Reading a nanobody interface on RimP

The target is ribosome maturation factor RimP from Planctomycetota: MSLRNDLEQELKRLIGTHSPTSVTVSDAGGLQLRIDFTAVDSMSCSFDQIELFVPSLQNAAFDALKKWAENLSQRIKYLLENIGPLEYDPSGGQVLIRSTPPDQLPDGTQYYEIVLSSQSGGNFSLRRYQSVKGQPGRNPVEITVTHEVLLKLADDLVDTVP

The starting nanobody is: QVQLVESGGGSVQPGGSLRLSCVVSGYTYSISYIGWFRQVPGKGLEWVSGINLNSGSTYYADSVKGRFTISQDNAKNTVYLQMNSLKPEDTAMYYCAAASTFITFASAMDYWGKGTQVTVSS

Computed backbone of the complex, before any changes:
């Protein structure tokens, strides 16, 4: 019934997976959580992105997104980097959240990026990127966490939805 | 490598129309969204419109709703921006950009074209 319980069952089912596998879990309220896994083992999982669709946020007032961004930035402490709102687009109905500061590497940085949106599917998305010094652009990198951290993230997403 | 090439810019009088094209090559599975941005000299980039290449969902900034229409032709790997009822304030360099999802922030786009100029003046 809950997103957490369904996600936990999917993680158990996927143990041993080492190829791209997308999973969607839903609750009775219409929340849909999609995770694009790249690997799942008994202790940890790797994925390219997490998205959450939130029916109540379609066409919501921008203040709802701002409050969600603040709540998420305070709740999500277990990714080993502080995150916070970086940019606001009231007319486009989006908030950009990034690691503050980015993780420093010898040749550049890595950082989490969250986009909150009041338009279309994927009202929340989480990805990680690497920027290499002296090179334009950025590259997506996978996220690896424990099952417990992923389940905690799912709970925090559900609990903070405006 | 993903490459984006814009075309179709030019000069028109107020009230006129132009259609911009963005030809996408070097596609990877990670690109599913094309956005149009514009820049007036001395100002920052402004998001104008976008399209999700997989779902076909379209998005518009308030300043262009009802006047601009974004569309795609998958057979030609091309995204179009039809611009009608053009105003002098639409004068700008127009860029197409690509990302993995709907994004209105220029700093979060992964690939950029070189731009095409649109000038609206009498």
């Amino acid at each position: 019934m809950s997103l957490r319980n369904d996600l936990e069952q999917e993680l158990k089912r996927l143990i041993g997976t080492h190829s791209p596998t997308s999973v969607t879990v839903s609750d009775a309220g219409g929340l849909q959580l999609r995770i694009d896994f790249t690997a799942v083992d008994s202790m940890s999982c790797s994925f390219d992105q997490i998205e959450l669709f939130v029916p109540s946020l379609q066409n919501a007032a921008f203040d709802a997104l701002k409050k969600w961004a603040e709540n998420l930035s305070q709740r999500i402490k277990y990714l080993l980097e502080n995150i916070g709102p970086l940019e606001y687009d009231p007319s486009g109905g989006q908030v950009l959240i990034r690691s503050t500061p980015p993780d420093q590497l010898p040749d550049g940085t890595q950082y989490y990026e969250i986009v909150l949106s009041s338009q279309s599917g994927g009202n929340f998305s989480l990805r990680r990127y690497q920027s290499v010094k002296g090179q334009p652009g950025r590259n997506p990198v996978e996220i690896t966490v424990t099952h417990e951290v992923l389940l905690k993230l799912a709970d925090d997403l559900v609990d903070t939805v405006p | 490598q993903v490459q984006l090439v814009e075309s179709g810019g030019g000069s028109v009088q107020p009230g006129g129309s132009l259609r911009l094209s963005c030809v996408v090559s070097g596609y990877t599975y990670s690109i599913s969204y094309i956005g149009w941005f514009r820049q007036v000299p001395g100002k920052g980039l402004e998001w104008v419109s976008g399209i999700n290449l997989n779902s076909g969902s379209t998005y518009y900034a308030d300043s262009v709703k009802g006047r601009f229409t974004i569309s795609q032709d998958n057979a030609k790997n091309t995204v179009y921006l039809q611009m009608n009822s053009l105003k002098p304030e639409d004068t700008a360099m127009y860029y197409c950009a690509a990302a993995s999802t709907f994004i209105t922030f220029a700093s979060a786009m992964d690939y950029w074209g070189k731009g095409t100029q649109v000038t609206v003046s009498s």

The site lies mostly on target strands, with Glu87, Asp89, Gln94, Leu96 and Val115 accompanied by Arg98, Arg127 and Arg138, and a loop carrying Gln119 and Ser120. The nanobody meets it chiefly through CDR3. Residues are numbered sequentially along each chain, without an antibody scheme. All structures and binding outcomes here are predictions, with no affinity measurements behind them. Each candidate is compared with the parent sequence, meaning the best design so far.

1. Does predicted binding rise after F105G in CDR3? No, it falls sharply. The binder's Phe105 lies against target Glu87, Tyr88, Asp89, Gln94, Val95 and Leu96, whereas the glycine candidate cannot be placed reliably. The ring probably anchors the loop, and glycine has no side chain to cover that surface.

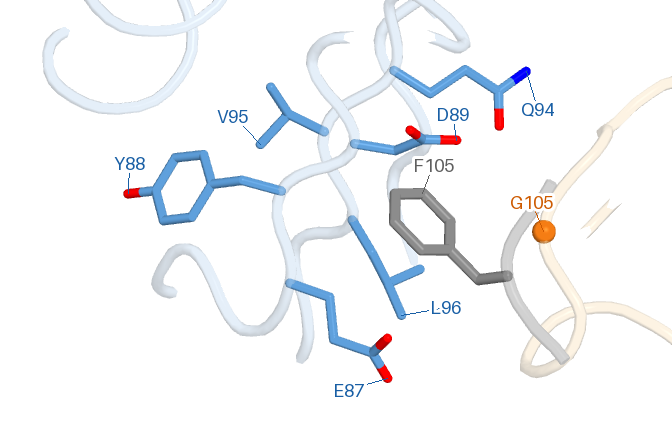
F105G overlaid on the parent's pose near target Gln94, Val95 and Leu96, with the old side chain gray, the new residue orange and the target blue. In every panel, a dashed line is a polar contact in that particular model; the text counts only contacts that most of the models share.

2. Is A108N, in CDR3, a predicted improvement? No, a regression. Asn108 hydrogen-bonds to target Arg98 and Glu113, and the backbone of binder Tyr60 reaches target Gln119. But backbone bonds from binder position 108 to Arg138 and Ser107 to Arg98 disappear, suggesting that the larger residue unseats the loop.

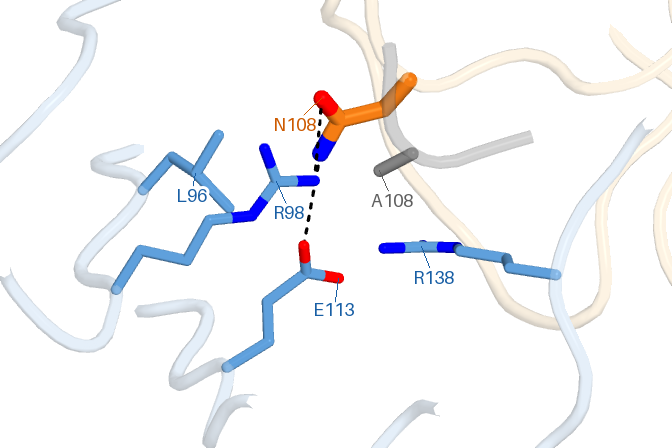
A108N with target Arg98, Glu113 and Arg138.

3. Is F102Y, in CDR3, good or bad for modelled binding? Neither, so Phe102 stays. Tyrosine keeps the contacts with target Gln94 and Gln119 and adds a hydrogen bond to the Gly92 backbone. That bond may only repay the cost of taking the hydroxyl out of water.

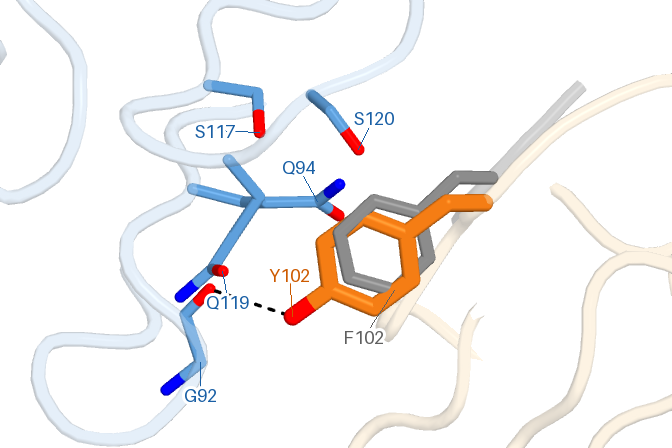
F102Y with target Gly92, Gln94 and Gln119.

4. Does the CDR3 swap S107W leave predicted binding intact? No, it impairs it severely. Binder Ser107 hydrogen-bonds to target Glu87 and, through its backbone, to Arg98. With tryptophan no convincing complex emerges, probably because the indole is too bulky for this close polar fit.

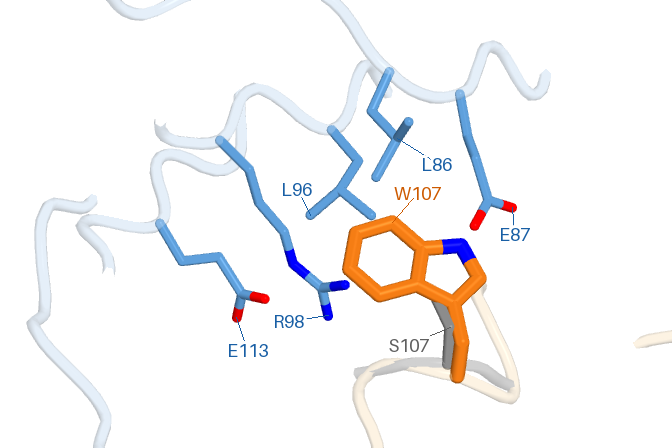
S107W overlaid on the parent's pose near target Glu87, Leu96 and Arg98.

5. Does computed binding rise when S30R in CDR1 comes with D110N in CDR3? Yes, it rises, and both swaps enter the parent sequence. Ser30 has no lasting contact, but Arg30 reaches target Asp48 and Pro140, making a salt bridge to the first and a hydrogen bond to the backbone of the second. Position 110 trades its salt bridge with target Arg138 for a hydrogen bond, and binder Phe102 stops resting on Gln94. This candidate alone cannot apportion the credit.

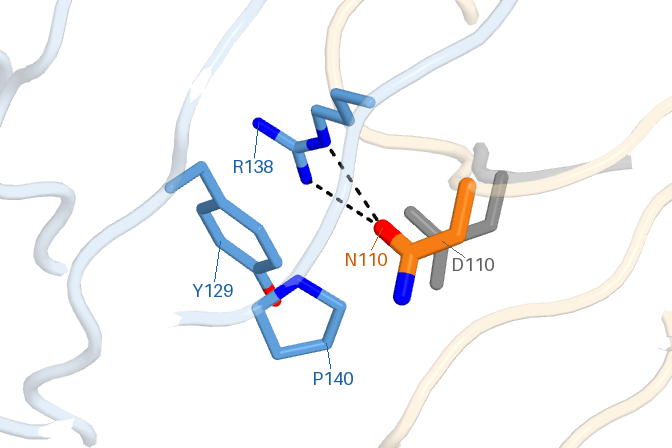
D110N with target Tyr129, Arg138 and Pro140.

6. Does T101G, in CDR3, improve the prediction? Yes, and Gly101 is kept. Threonine rests against target Arg127, while glycine holds no persistent contact. The contacts do not explain the gain; perhaps glycine allows the loop a more comfortable backbone shape.

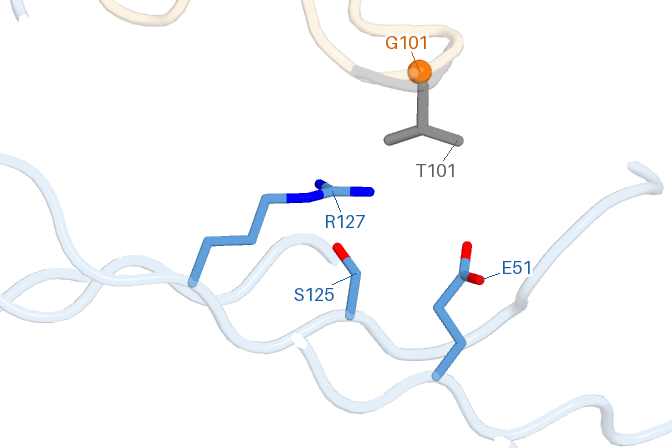
T101G with target Glu51, Ser125 and Arg127.

7. Are I103T and N110D together, both in CDR3, good or bad for expected binding? Bad. Position 103 exchanges packing on target Val115 for a hydrogen bond to Gln94, and binder Phe102 loses its backbone bond to Gln94. Asp110 regains the salt bridge with target Arg138 but gives up asparagine's packing and hydrogen bonds there. Either swap could be responsible.

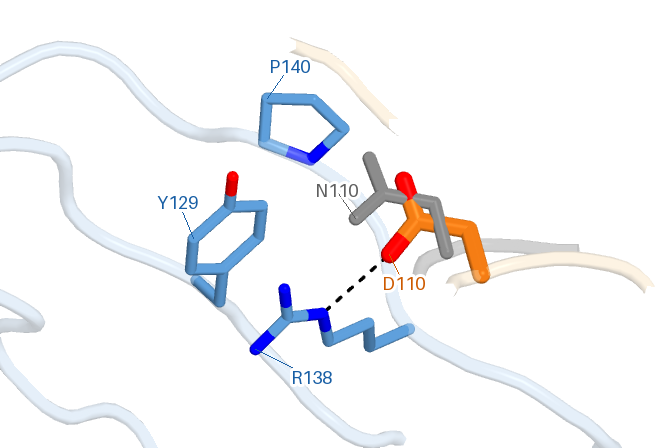
N110D with target Tyr129, Arg138 and Pro140.

8. Does predicted binding survive Y59W in CDR2? Yes, and it improves, so Trp59 joins the parent sequence. Tyr59 only grazes target Ser120, while tryptophan lies against Gln119 and hydrogen-bonds to the backbone and side chain of Ser120. Binder Asn110 also gains a bond to the Arg138 backbone. The larger ring seems better able to reach this target loop.

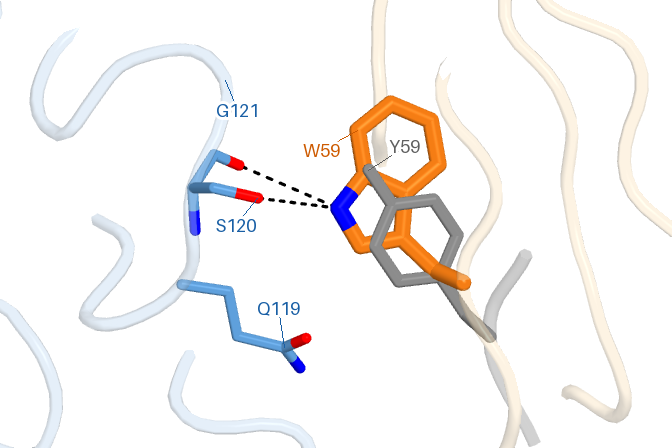
Y59W with target Gln119, Ser120 and Gly121.

9. Does modelled binding rise after G101A? No, it falls. Both residues merely brush target Arg127, yet bonds from binder Trp59 to the Ser120 backbone and Asn110 to the Arg138 backbone are lost. Even a methyl group may shift CDR3 and the way the nanobody sits.

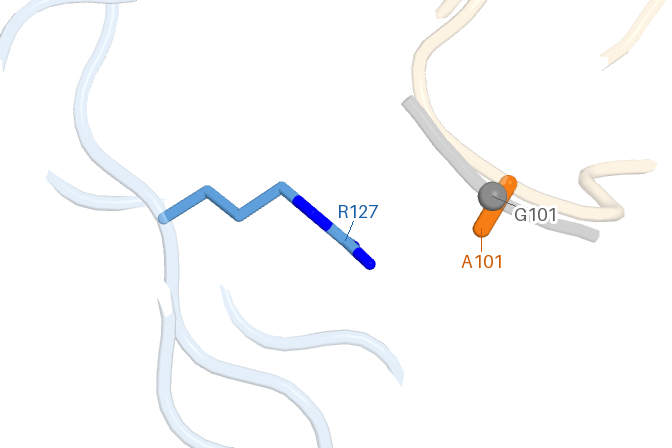
G101A with target Arg127.

10. Is the F105Y candidate predicted to be an improvement? No, a large regression. Phenylalanine's broad contact around target Gln94, Val95 and Leu96 gives way to a complex with no dependable pose. The site apparently has no room or partner for an added hydroxyl, so being aromatic is not enough.

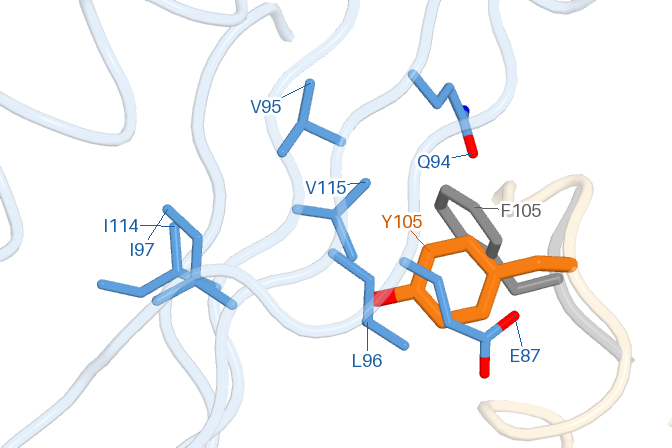
F105Y overlaid on the parent's pose near target Val95, Leu96, Ile97 and Ile114.

11. Is pairing S100K with I103F in CDR3 good or bad for computed binding? Very bad. Binder Ser100 rests on target Arg127 and Ile103 on Val115, but the candidate has no trustworthy placement. Lysine might be repelled by the arginine, or phenylalanine might crowd the strands; the pair cannot tell us which.

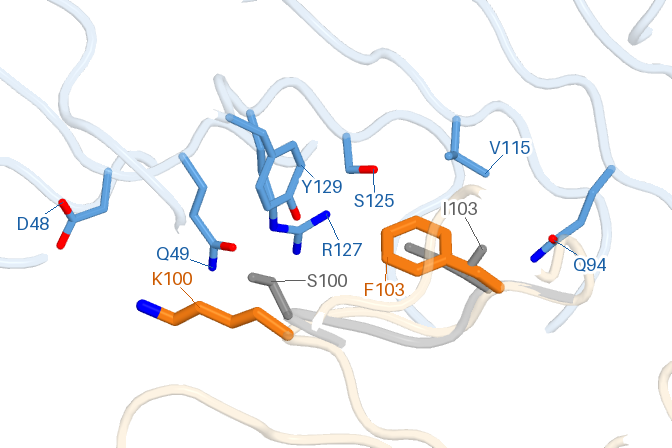
S100K and I103F with target Gln94, Val115, Arg127 and Tyr129.

12. Does S100W leave expected binding intact? No, it impairs it. Tryptophan keeps serine's contact with target Arg127 and extends to Tyr129 and Pro140. The wider contact does not account for the loss, though the bulk may strain the loop.

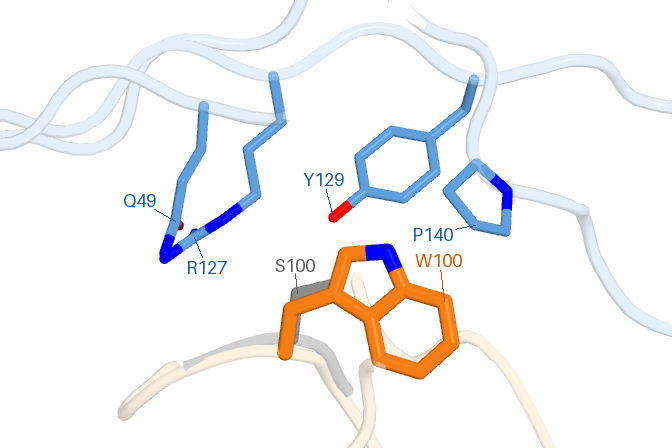
S100W with target Arg127, Tyr129 and Pro140.

13. Does predicted binding rise after G101T with N110D? No, it drops steeply. Thr101, like glycine, hardly meets target Arg127. Asp110 forms a salt bridge with Arg138 in place of asparagine's hydrogen bonds to it and packing on Tyr129 and Arg138. Binder Trp59 also loses its bonds to Ser120, and Arg30 its packing on Asp48.

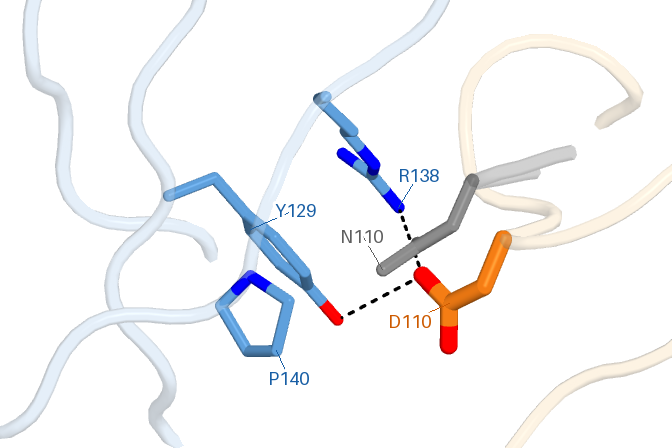
N110D with target Tyr129, Arg138 and Pro140.

14. Is N110D by itself a modelled improvement? No, a large regression. Binder Asn110 lies against target Tyr129 and Arg138 and hydrogen-bonds to the arginine's side chain and backbone, including a backbone-to-backbone bond. Aspartate keeps only a salt bridge. An amide can both donate and accept hydrogen bonds, and that close fit appears to be worth more here than opposite charges.

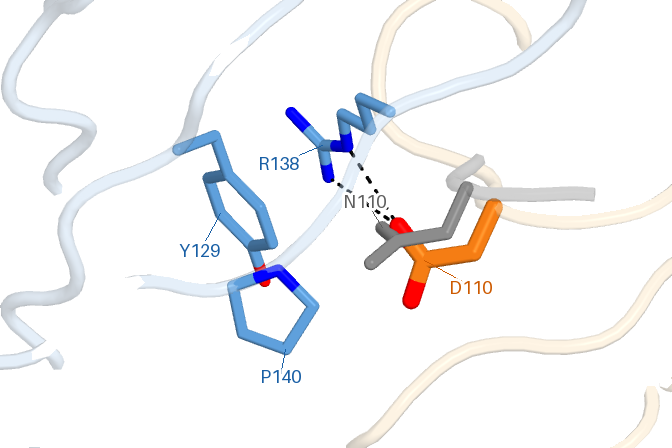
N110D as a single swap, with target Tyr129, Arg138 and Pro140.

15. Is R30T good or bad for predicted binding? Bad. Threonine holds none of arginine's contacts with target Asp48 and Pro140, presumably because it is short and uncharged. Bonds from binder Trp59 to Ser120 and Asn110 to the Arg138 backbone also go.

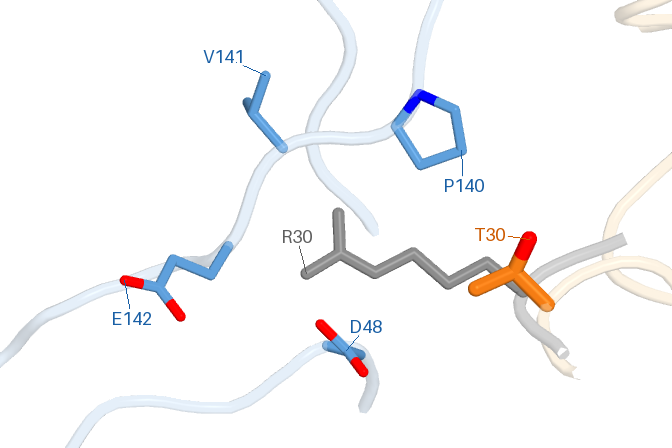
R30T with target Asp48, Pro140 and Glu142.

16. Does R30S preserve computed binding? No, it weakens it. Serine still touches target Pro140 but loses the bond to its backbone and the Asp48 salt bridge. Binder Trp59 and Asn110 also lose bonds to the target backbone. Both small replacements suggest that arginine's reach and charge matter.

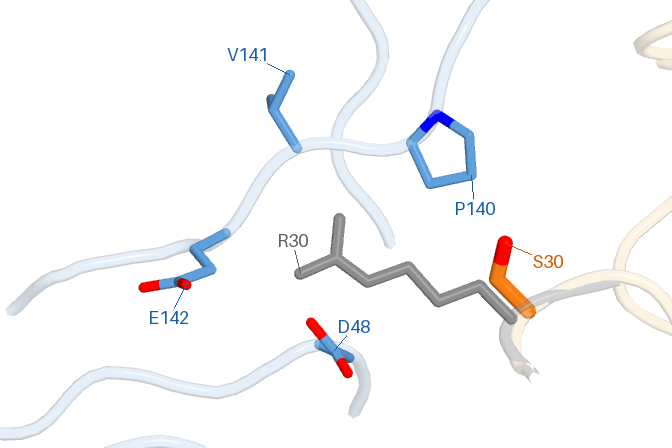
R30S with target Asp48, Pro140 and Glu142.

17. Does predicted binding rise after I103T alone? Yes, it rises, and Thr103 is kept. Packing on target Val115 gives way to a hydrogen bond with Gln94, although binder Phe102 loses its backbone bond to Gln94 and Asn110 a bond to the Arg138 backbone. Threonine keeps isoleucine's branching while offering a hydroxyl to a polar neighbour. The loss in candidate 7 therefore probably came from N110D, though that parent lacked Trp59.

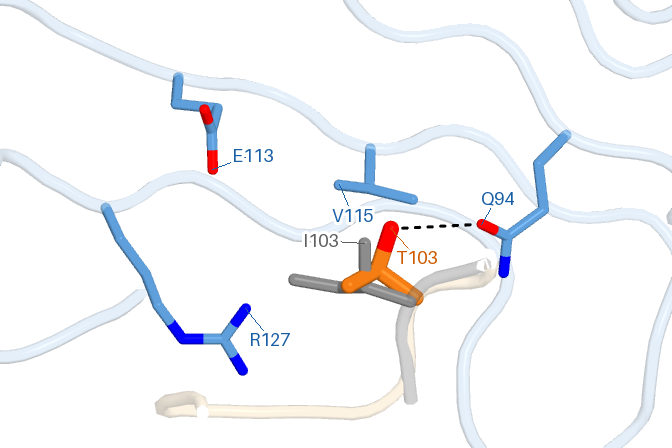
I103T with target Gln94, Val115 and Arg127.

The best design carries S30R, Y59W, T101G, I103T and D110N. It is predicted to bind far better than the start, with a confidently modelled interface, and its sequence is: QVQLVESGGGSVQPGGSLRLSCVVSGYTYRISYIGWFRQVPGKGLEWVSGINLNSGSTWYADSVKGRFTISQDNAKNTVYLQMNSLKPEDTAMYYCAAASGFTTFASAMNYWGKGTQVTVSS

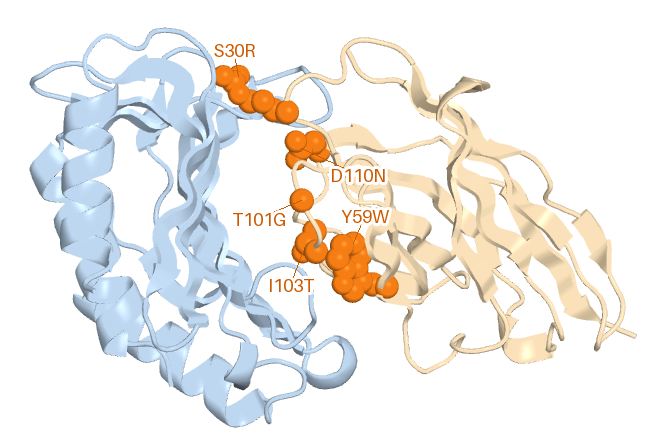
The final complex, with the target pale blue, the binder pale orange and the side chains that differ from the start as orange spheres.

So what does this target want? The predictions favor a CDR3 centred on Phe105, lying across the target strands around Val95 and Leu96. Small polar binder residues surround it: Thr103 bonds to target Gln94, Thr104 to Asp89 and Gln94, and Ser107 to Glu87. Binder position 102 accepts phenylalanine or tyrosine. Further along, the predictions favor Ala108 and a neutral amide at 110 facing target Arg138, with the unchanged binder Tyr111 bonding to Asn139. Outside CDR3, they favor a long, positive side chain at 30 for target Asp48 and tryptophan at 59 for Gln119 and Ser120.

They also favor keeping serine at binder position 100 and glycine at 101. The swaps to avoid are glycine or tyrosine at 105, tryptophan at 100 or 107, asparagine at 108, short side chains at 30, and aspartate at 110, despite its salt bridge.